# Design review: a nanobody against RNA 2',3'-cyclic phosphodiesterase

The target is RNA 2',3'-cyclic phosphodiesterase from Microbulbifer.

Target sequence (possibly one domain of the protein): MTKELGMASRGSSRLFVGIRPQTELQILLDNLCAQYKDILLPRPSAGIRWTNRLNRHLTLIFLGETINEKIPFIQLGLKKIATETGGFEGRITSLNLFPKSHSKILAAELECEAKLLKLHEDCKGLIENLGMVPEKLSYRPHITLARCRSGFFRFPPAVLDCPLWLGNITLYQSTPRAESSLYRPLYEATLAGARKIK

Starting nanobody, numbered sequentially along the chain: QVQLQESGGGLVQPGGSLRLSCTASESTASIIKMGWYRQISGKERELVARIINGGGYTDYSDSVKGRFTITRDNTKNTVYLQMNSLKRGDTAVYYCNAKYIYGYKIEQIWGQGTQVTVSS

The structures and binding effects described here are all computed estimates, not measurements, and would need experiments to confirm them.

## 1. K33Q + Y57L + Y100F

With K33Q + Y57L + Y100F, the mutant likely ranks above the template, here the starting nanobody, as a binder. In CDR1, K33 had hydrogen-bonded to target Q35 through both its side chain and its backbone; Q33 held no lasting contact. In CDR2, Y57 had rested against target I39, while L57 moved to P156. Y100F, in CDR3, touched nothing steadily before or after. Nearby, the binder's N53 gained side-chain hydrogen bonds to Y36 and to the backbone of P156. Leucine probably suits the greasy surface of P156, but the three edits cannot be credited separately. This mutant became the template.

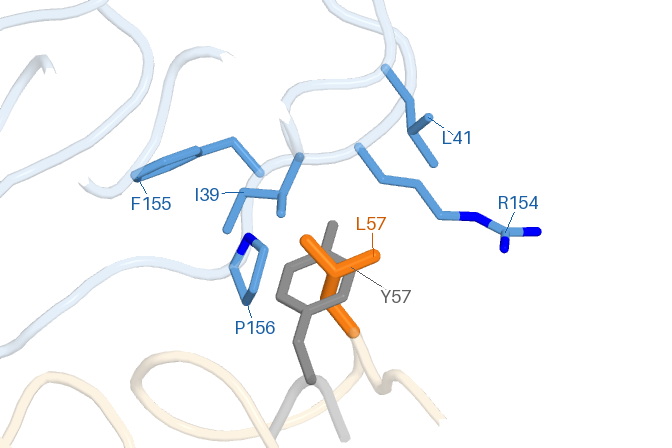
Close-up of Y57L near target residues I39, R154 and P156, with the old side chain in gray, the new one in orange and the target in blue. The close-ups each come from a single predicted structure, whose polar contacts are dashed; some don't hold up in repeat predictions, and the text doesn't count them.

## 2. G54V + I101V + K105N

With G54V + I101V + K105N in place, the mutant is predicted to underperform the template by a wide margin. In the template, G54 in CDR2 paired backbone to backbone with target P157. In CDR3, I101 sat among L28, L32 and L160, and K105 only grazed L28. The model could not place the mutant reliably, so its new contacts are unknown. One plausible cause is the bulk of valine where glycine had no side chain. The template stayed as it was.

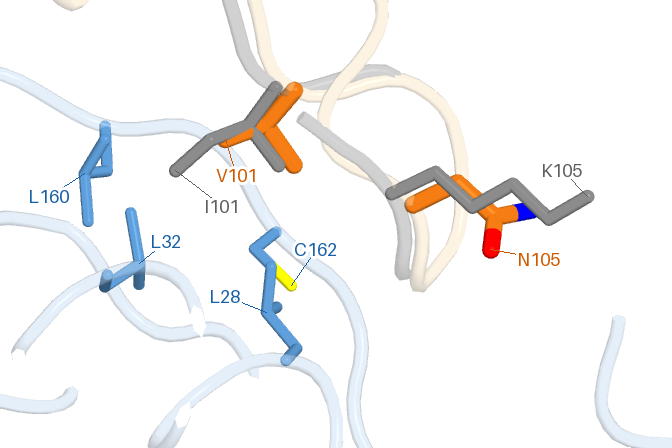
Close-up of I101V and K105N near target residues L28, L32, L160 and C162.

## 3. T28I + N53S + G55V

Per the model, binding after T28I + N53S + G55V moves sharply downward relative to the template. N53, in CDR2, had hydrogen-bonded to Y36 and to the backbone of P156 while lying against Y36, P156, P157 and A158. S53 kept only the bond to Y36 and the contact with A158. I28 in CDR1 made no steady contact, as before, and V55 lost a slight touch on P156. The binder's R50 gained a salt bridge with target D38, yet the prediction still fell. Serine is shorter than asparagine, which may explain the lost reach. The template was kept.

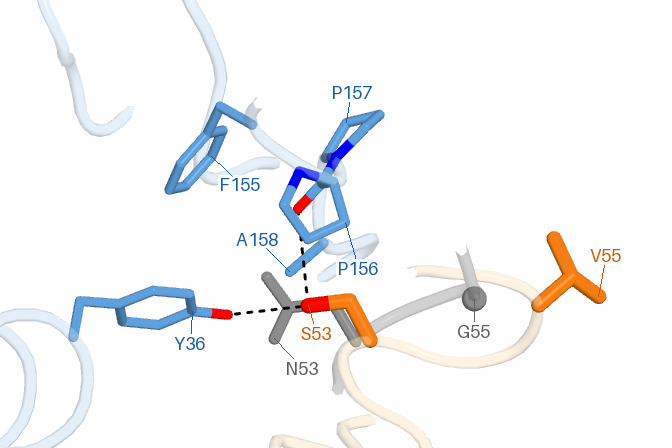
Close-up of N53S and G55V near target residues Y36, P156, P157 and A158.

## 4. S30G + N53I + I101V

S30G + N53I + I101V gets flagged for a possible affinity loss: the model ranks this mutant below the template. In CDR1, S30 had touched L160 and hydrogen-bonded to the backbone of D161 through its side chain; G30 instead paired backbone to backbone with V159. I53 merely brushed P156 and P157, with both of N53's hydrogen bonds gone. V101 kept L28 and L160 but let go of target L32. Isoleucine's side chain cannot hydrogen-bond, a likely part of the loss. The template did not change.

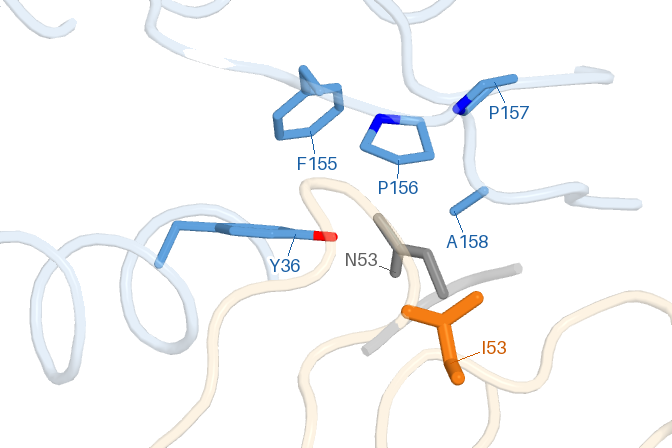
Close-up of N53I near target residues Y36, P156, P157 and A158.

## 5. G55Q + K99T + Y104R

The G55Q + K99T + Y104R mutant's affinity for the target is estimated to be far lower than that of the template. Y104, in CDR3, had lain across E24, L25, L28, C162 and P163, with side-chain hydrogen bonds to Q22 and to the backbone of P163. K99, also in CDR3, had hydrogen-bonded to Q35, and G55 had little contact to lose. No trustworthy pose emerged for the mutant. Arginine has no aromatic ring to cover that mostly greasy patch, which may have hurt. The template stood.

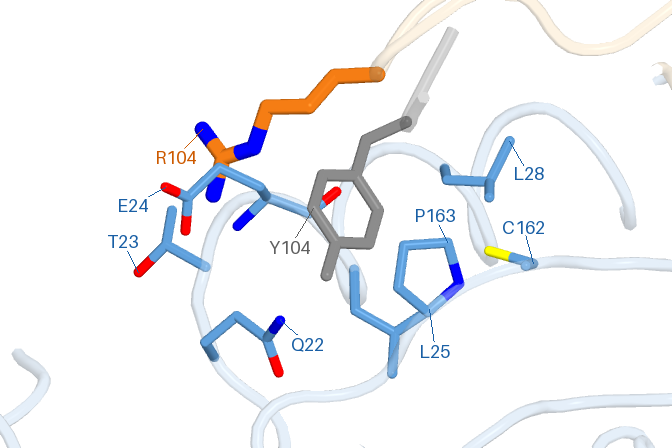
Close-up of Y104R, laid onto the earlier design's pose, near target residues Q22, E24, L25, L28 and P163.

## 6. G54K + G55T + G103L

With G54K + G55T + G103L, the mutant likely ranks far below the template as a binder. All three edits put a side chain where there had been none. G54 had paired with the backbone of P157, G55 had skimmed P156, and G103 in CDR3 had skimmed L28 and C162. The model gave no dependable placement afterward. Added bulk at these close-lying glycines is a reasonable suspicion, though the edits cannot be told apart. The template remained in use.

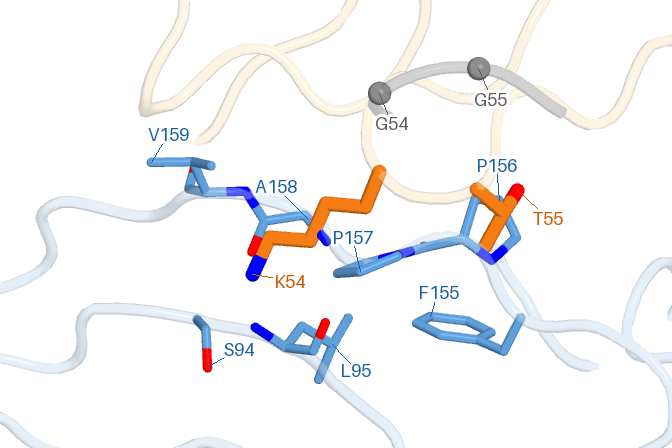
Close-up of G54K and G55T, laid onto the earlier design's pose, near target residues P156, P157 and A158.

## 7. N53L + G55S + I106A

With N53L + G55S + I106A in place, the mutant is expected to underperform the template heavily. N53 had supplied the hydrogen bonds to Y36 and the P156 backbone. I106, in CDR3, had filled a spot against L28, N31 and L32 of the target. G55 contributed only a faint touch. The mutant's pose was too uncertain to read contacts from. Alanine is much smaller than isoleucine and probably covers less of the leucine surface. The template carried over unchanged.

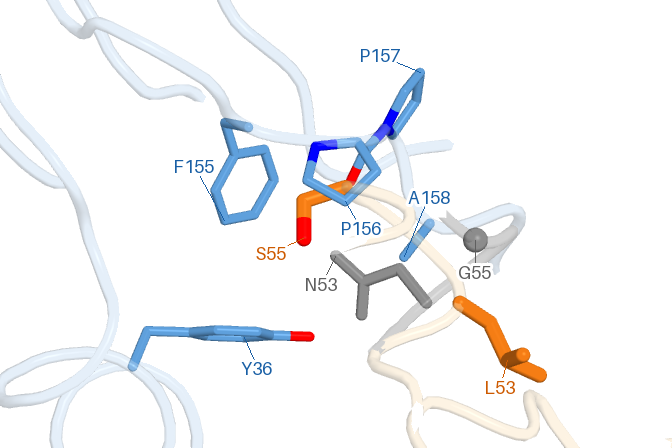
Close-up of N53L and G55S, laid onto the earlier design's pose, near target residues Y36, P156, P157 and A158.

## 8. S30Y + N53V + Y104Q

Per the model, binding after S30Y + N53V + Y104Q moves steeply downward relative to the template. The edits hit three contact residues at once: S30, next to L160 and D161; N53, bonded to Y36 and P156; and Y104, spread over E24, L25, L28, C162 and P163. No reliable mutant interface was predicted. Glutamine is polar and lacks tyrosine's ring, so it likely covers the greasy part of Y104's site poorly. The template was retained.

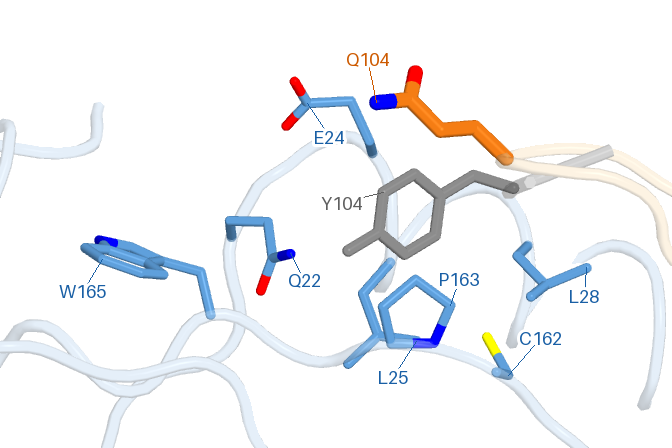
Close-up of Y104Q, laid onto the earlier design's pose, near target residues Q22, E24, L25, L28 and P163.

## 9. I32L + N53S + G55D

I32L + N53S + G55D draws a flag for a possible large affinity loss against the template, as the model sees it. In CDR1, the binder's I32 had rested on the target's L32, and leucine is a close match for it in size and greasiness. N53S again shortened the side chain that had bonded to Y36 and P156. G55D placed a negative charge beside P156. With no pose to rely on, the contacts cannot say which edit did the damage. The template held its place.

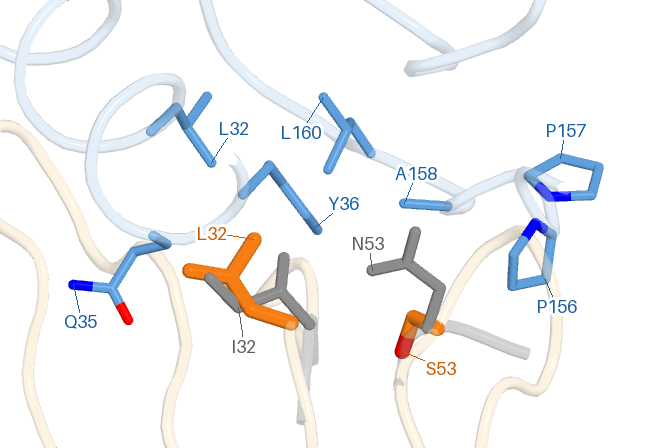
Close-up of N53S and I32L, laid onto the earlier design's pose, near target residues L32, Y36, P156, P157 and A158.

## 10. N53S + L57Y + K105V

The N53S + L57Y + K105V mutant's affinity for the target is estimated to be much lower than that of the template. L57Y restored the starting tyrosine in place of the leucine that had settled on P156. N53S cut back the asparagine bonded to Y36 and the P156 backbone, and K105 had only grazed L28. The mutant's placement was unreliable. Serine's shorter reach may again have contributed, but the combination hides each edit's share. The template was left alone.

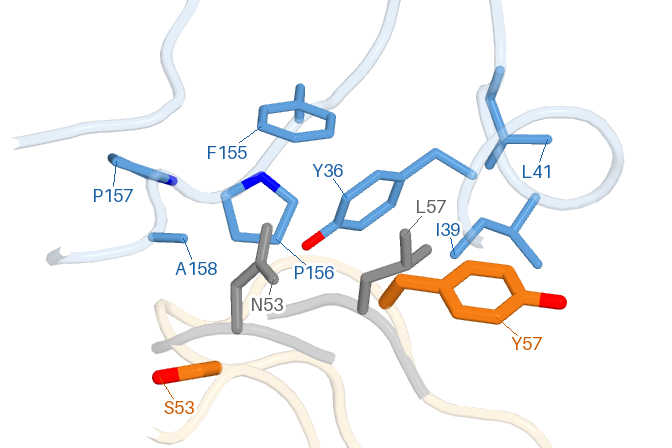
Close-up of N53S and L57Y, laid onto the earlier design's pose, near target residues Y36, I39, P156, P157 and A158.

## 11. T28I + I32L + I101V

With T28I + I32L + I101V, the mutant likely ranks above the template as a binder. I28 made no steady contact, just like T28. The binder's L32 stayed against the target's L32. V101 kept L28 and L160 but gave up target L32. The S30 side chain switched its hydrogen bond from the backbone of D161 to that of V159, and G54 lost its backbone pairing with P157. These contacts show no clear net gain, so they do not explain the result. This mutant became the new template.

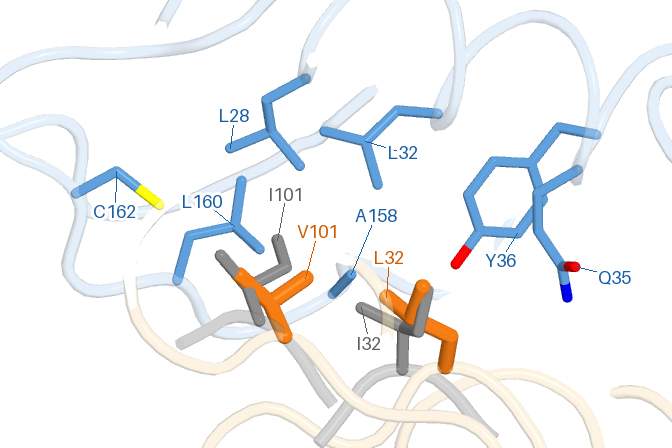
Close-up of I101V and I32L near target residues L28, L32 and L160.

## 12. A29S + R50F + V101T

With A29S + R50F + V101T in place, the mutant is predicted to underperform the template by a large margin. A29, in CDR1, had barely met V159. R50, in CDR2, had lain along I39, and V101 had sat against L28 and L160. No firm pose came back for the mutant. Threonine is close to valine in size but polar, which may suit the greasy surroundings of position 101 less well. The template was not replaced.

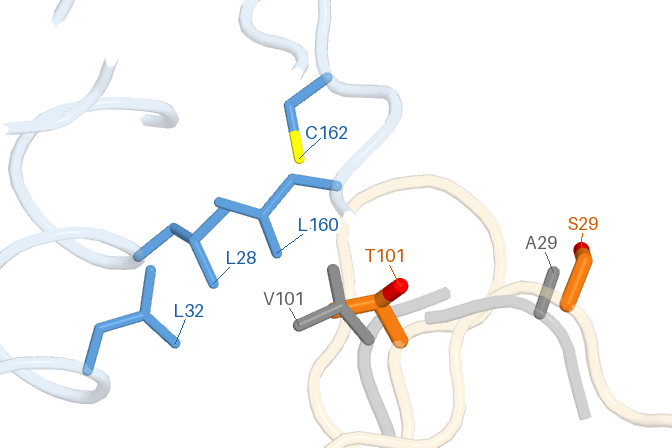
Close-up of V101T and A29S, laid onto the earlier design's pose, near target residues L28, L32 and L160.

## 13. A29I + N53K + L57F

Per the model, binding after A29I + N53K + L57F moves far downward relative to the template. F57 kept P156 and added R154, but K53 only brushed P157 and A158, losing the hydrogen bonds to Y36 and the P156 backbone. I29 lost even the light touch on V159. Elsewhere, R50 came away from I39, and the backbone of G56 let go of R154. Lysine, longer and charged, seems a poor stand-in for asparagine here. The template stayed put.

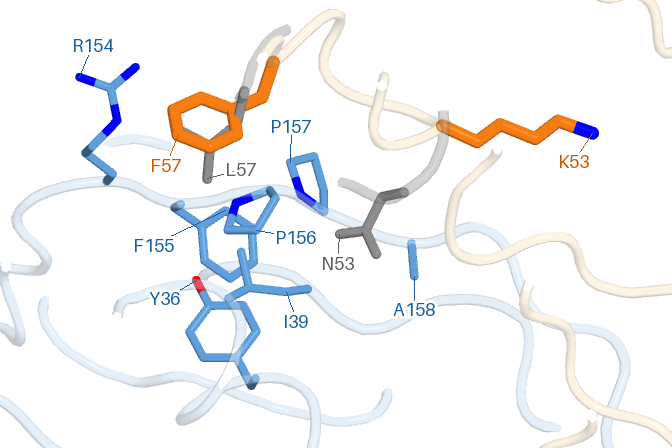
Close-up of N53K and L57F near target residues Y36, R154, P156, P157 and A158.

## 14. R50K + L57W + V101F

R50K + L57W + V101F is flagged for a possible affinity loss, and the model expects a large one relative to the template. R50 had covered I39, L57 had covered P156, and V101 had nestled by L28 and L160. R50K preserved the positive charge, while the other two edits brought in large aromatic rings. The mutant could not be placed with confidence. Phenylalanine may simply be too bulky for the space valine occupied. The template was kept.

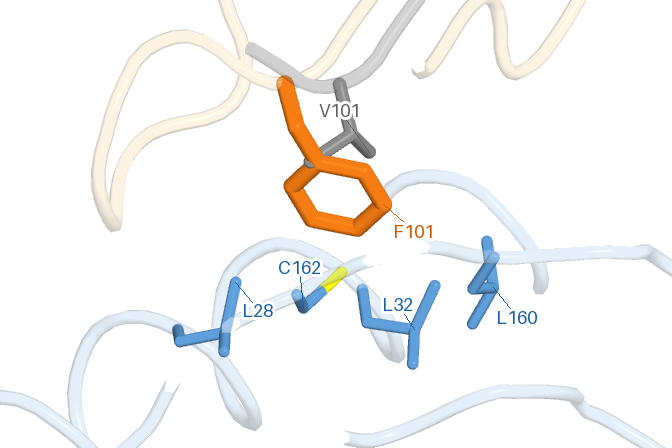
Close-up of V101F near target residues L28, L32, L160 and C162.

## 15. I52L + G56T + G103D

The I52L + G56T + G103D mutant's affinity for the target is estimated to be lower than that of the template. In CDR2, L52 still met I39 as I52 had. T56 lost the backbone hydrogen bond from G56 to R154 and only skimmed P156. D103 dropped a faint touch on L28 and C162. Further off, V101 left L160 and Y104 lost its hydrogen bond to Q22. Threonine's added side chain may have disturbed the backbone contact at 56. The template was unchanged.

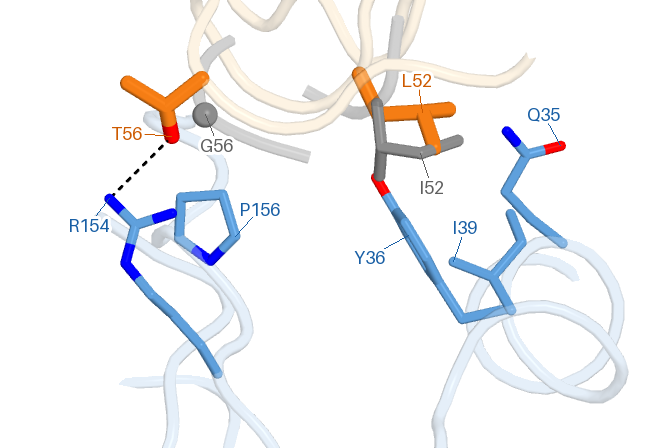
Close-up of I52L and G56T near target residues I39, R154 and P156.

## The final design

The best design is the mutant from trial 11. It differs from the start by T28I, I32L, K33Q, Y57L, Y100F and I101V, and is predicted to bind far better than the start.

Final nanobody: QVQLQESGGGLVQPGGSLRLSCTASESIASILQMGWYRQISGKERELVARIINGGGLTDYSDSVKGRFTITRDNTKNTVYLQMNSLKRGDTAVYYCNAKFVYGYKIEQIWGQGTQVTVSS

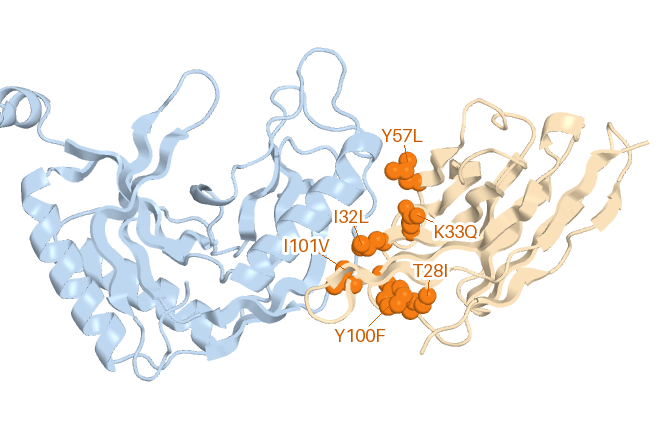
The whole final complex, with the target in pale blue, the binder in pale orange and the side chains that differ from the start as orange spheres.

## What this target wants from a binder

The predictions favor two anchors. N53 should stay asparagine, bonded to Y36 and the P156 backbone: serine, isoleucine, leucine, valine and lysine all appeared only in losing mutants. Y104 should keep its aromatic ring over E24, L25, L28 and P163, since arginine and glutamine both came with large losses. Other edits were always present, so neither case is isolated.

Around the target's L28, L32 and L160, they favor mid-sized greasy side chains: leucine at 32, valine at 101 and isoleucine at 106. Threonine and phenylalanine at 101, and alanine at 106, came with large losses. At 57, leucine against P156 looks better than tyrosine, phenylalanine or tryptophan.

Polar and charged contacts matter at the edges. S30 can bond to the backbone of V159 or D161, Q33 and K99 reach Q35, and R50 lies along I39. Replacements for S30, K99 and R50 all sat in losing mutants.

Avoid adding side chains at G54, G55, G56 or G103; no mutant that did so was predicted to improve, though the blame is shared with companion edits. Position 52 tolerates leucine as far as contact with I39 goes, but its effect on binding remains unresolved.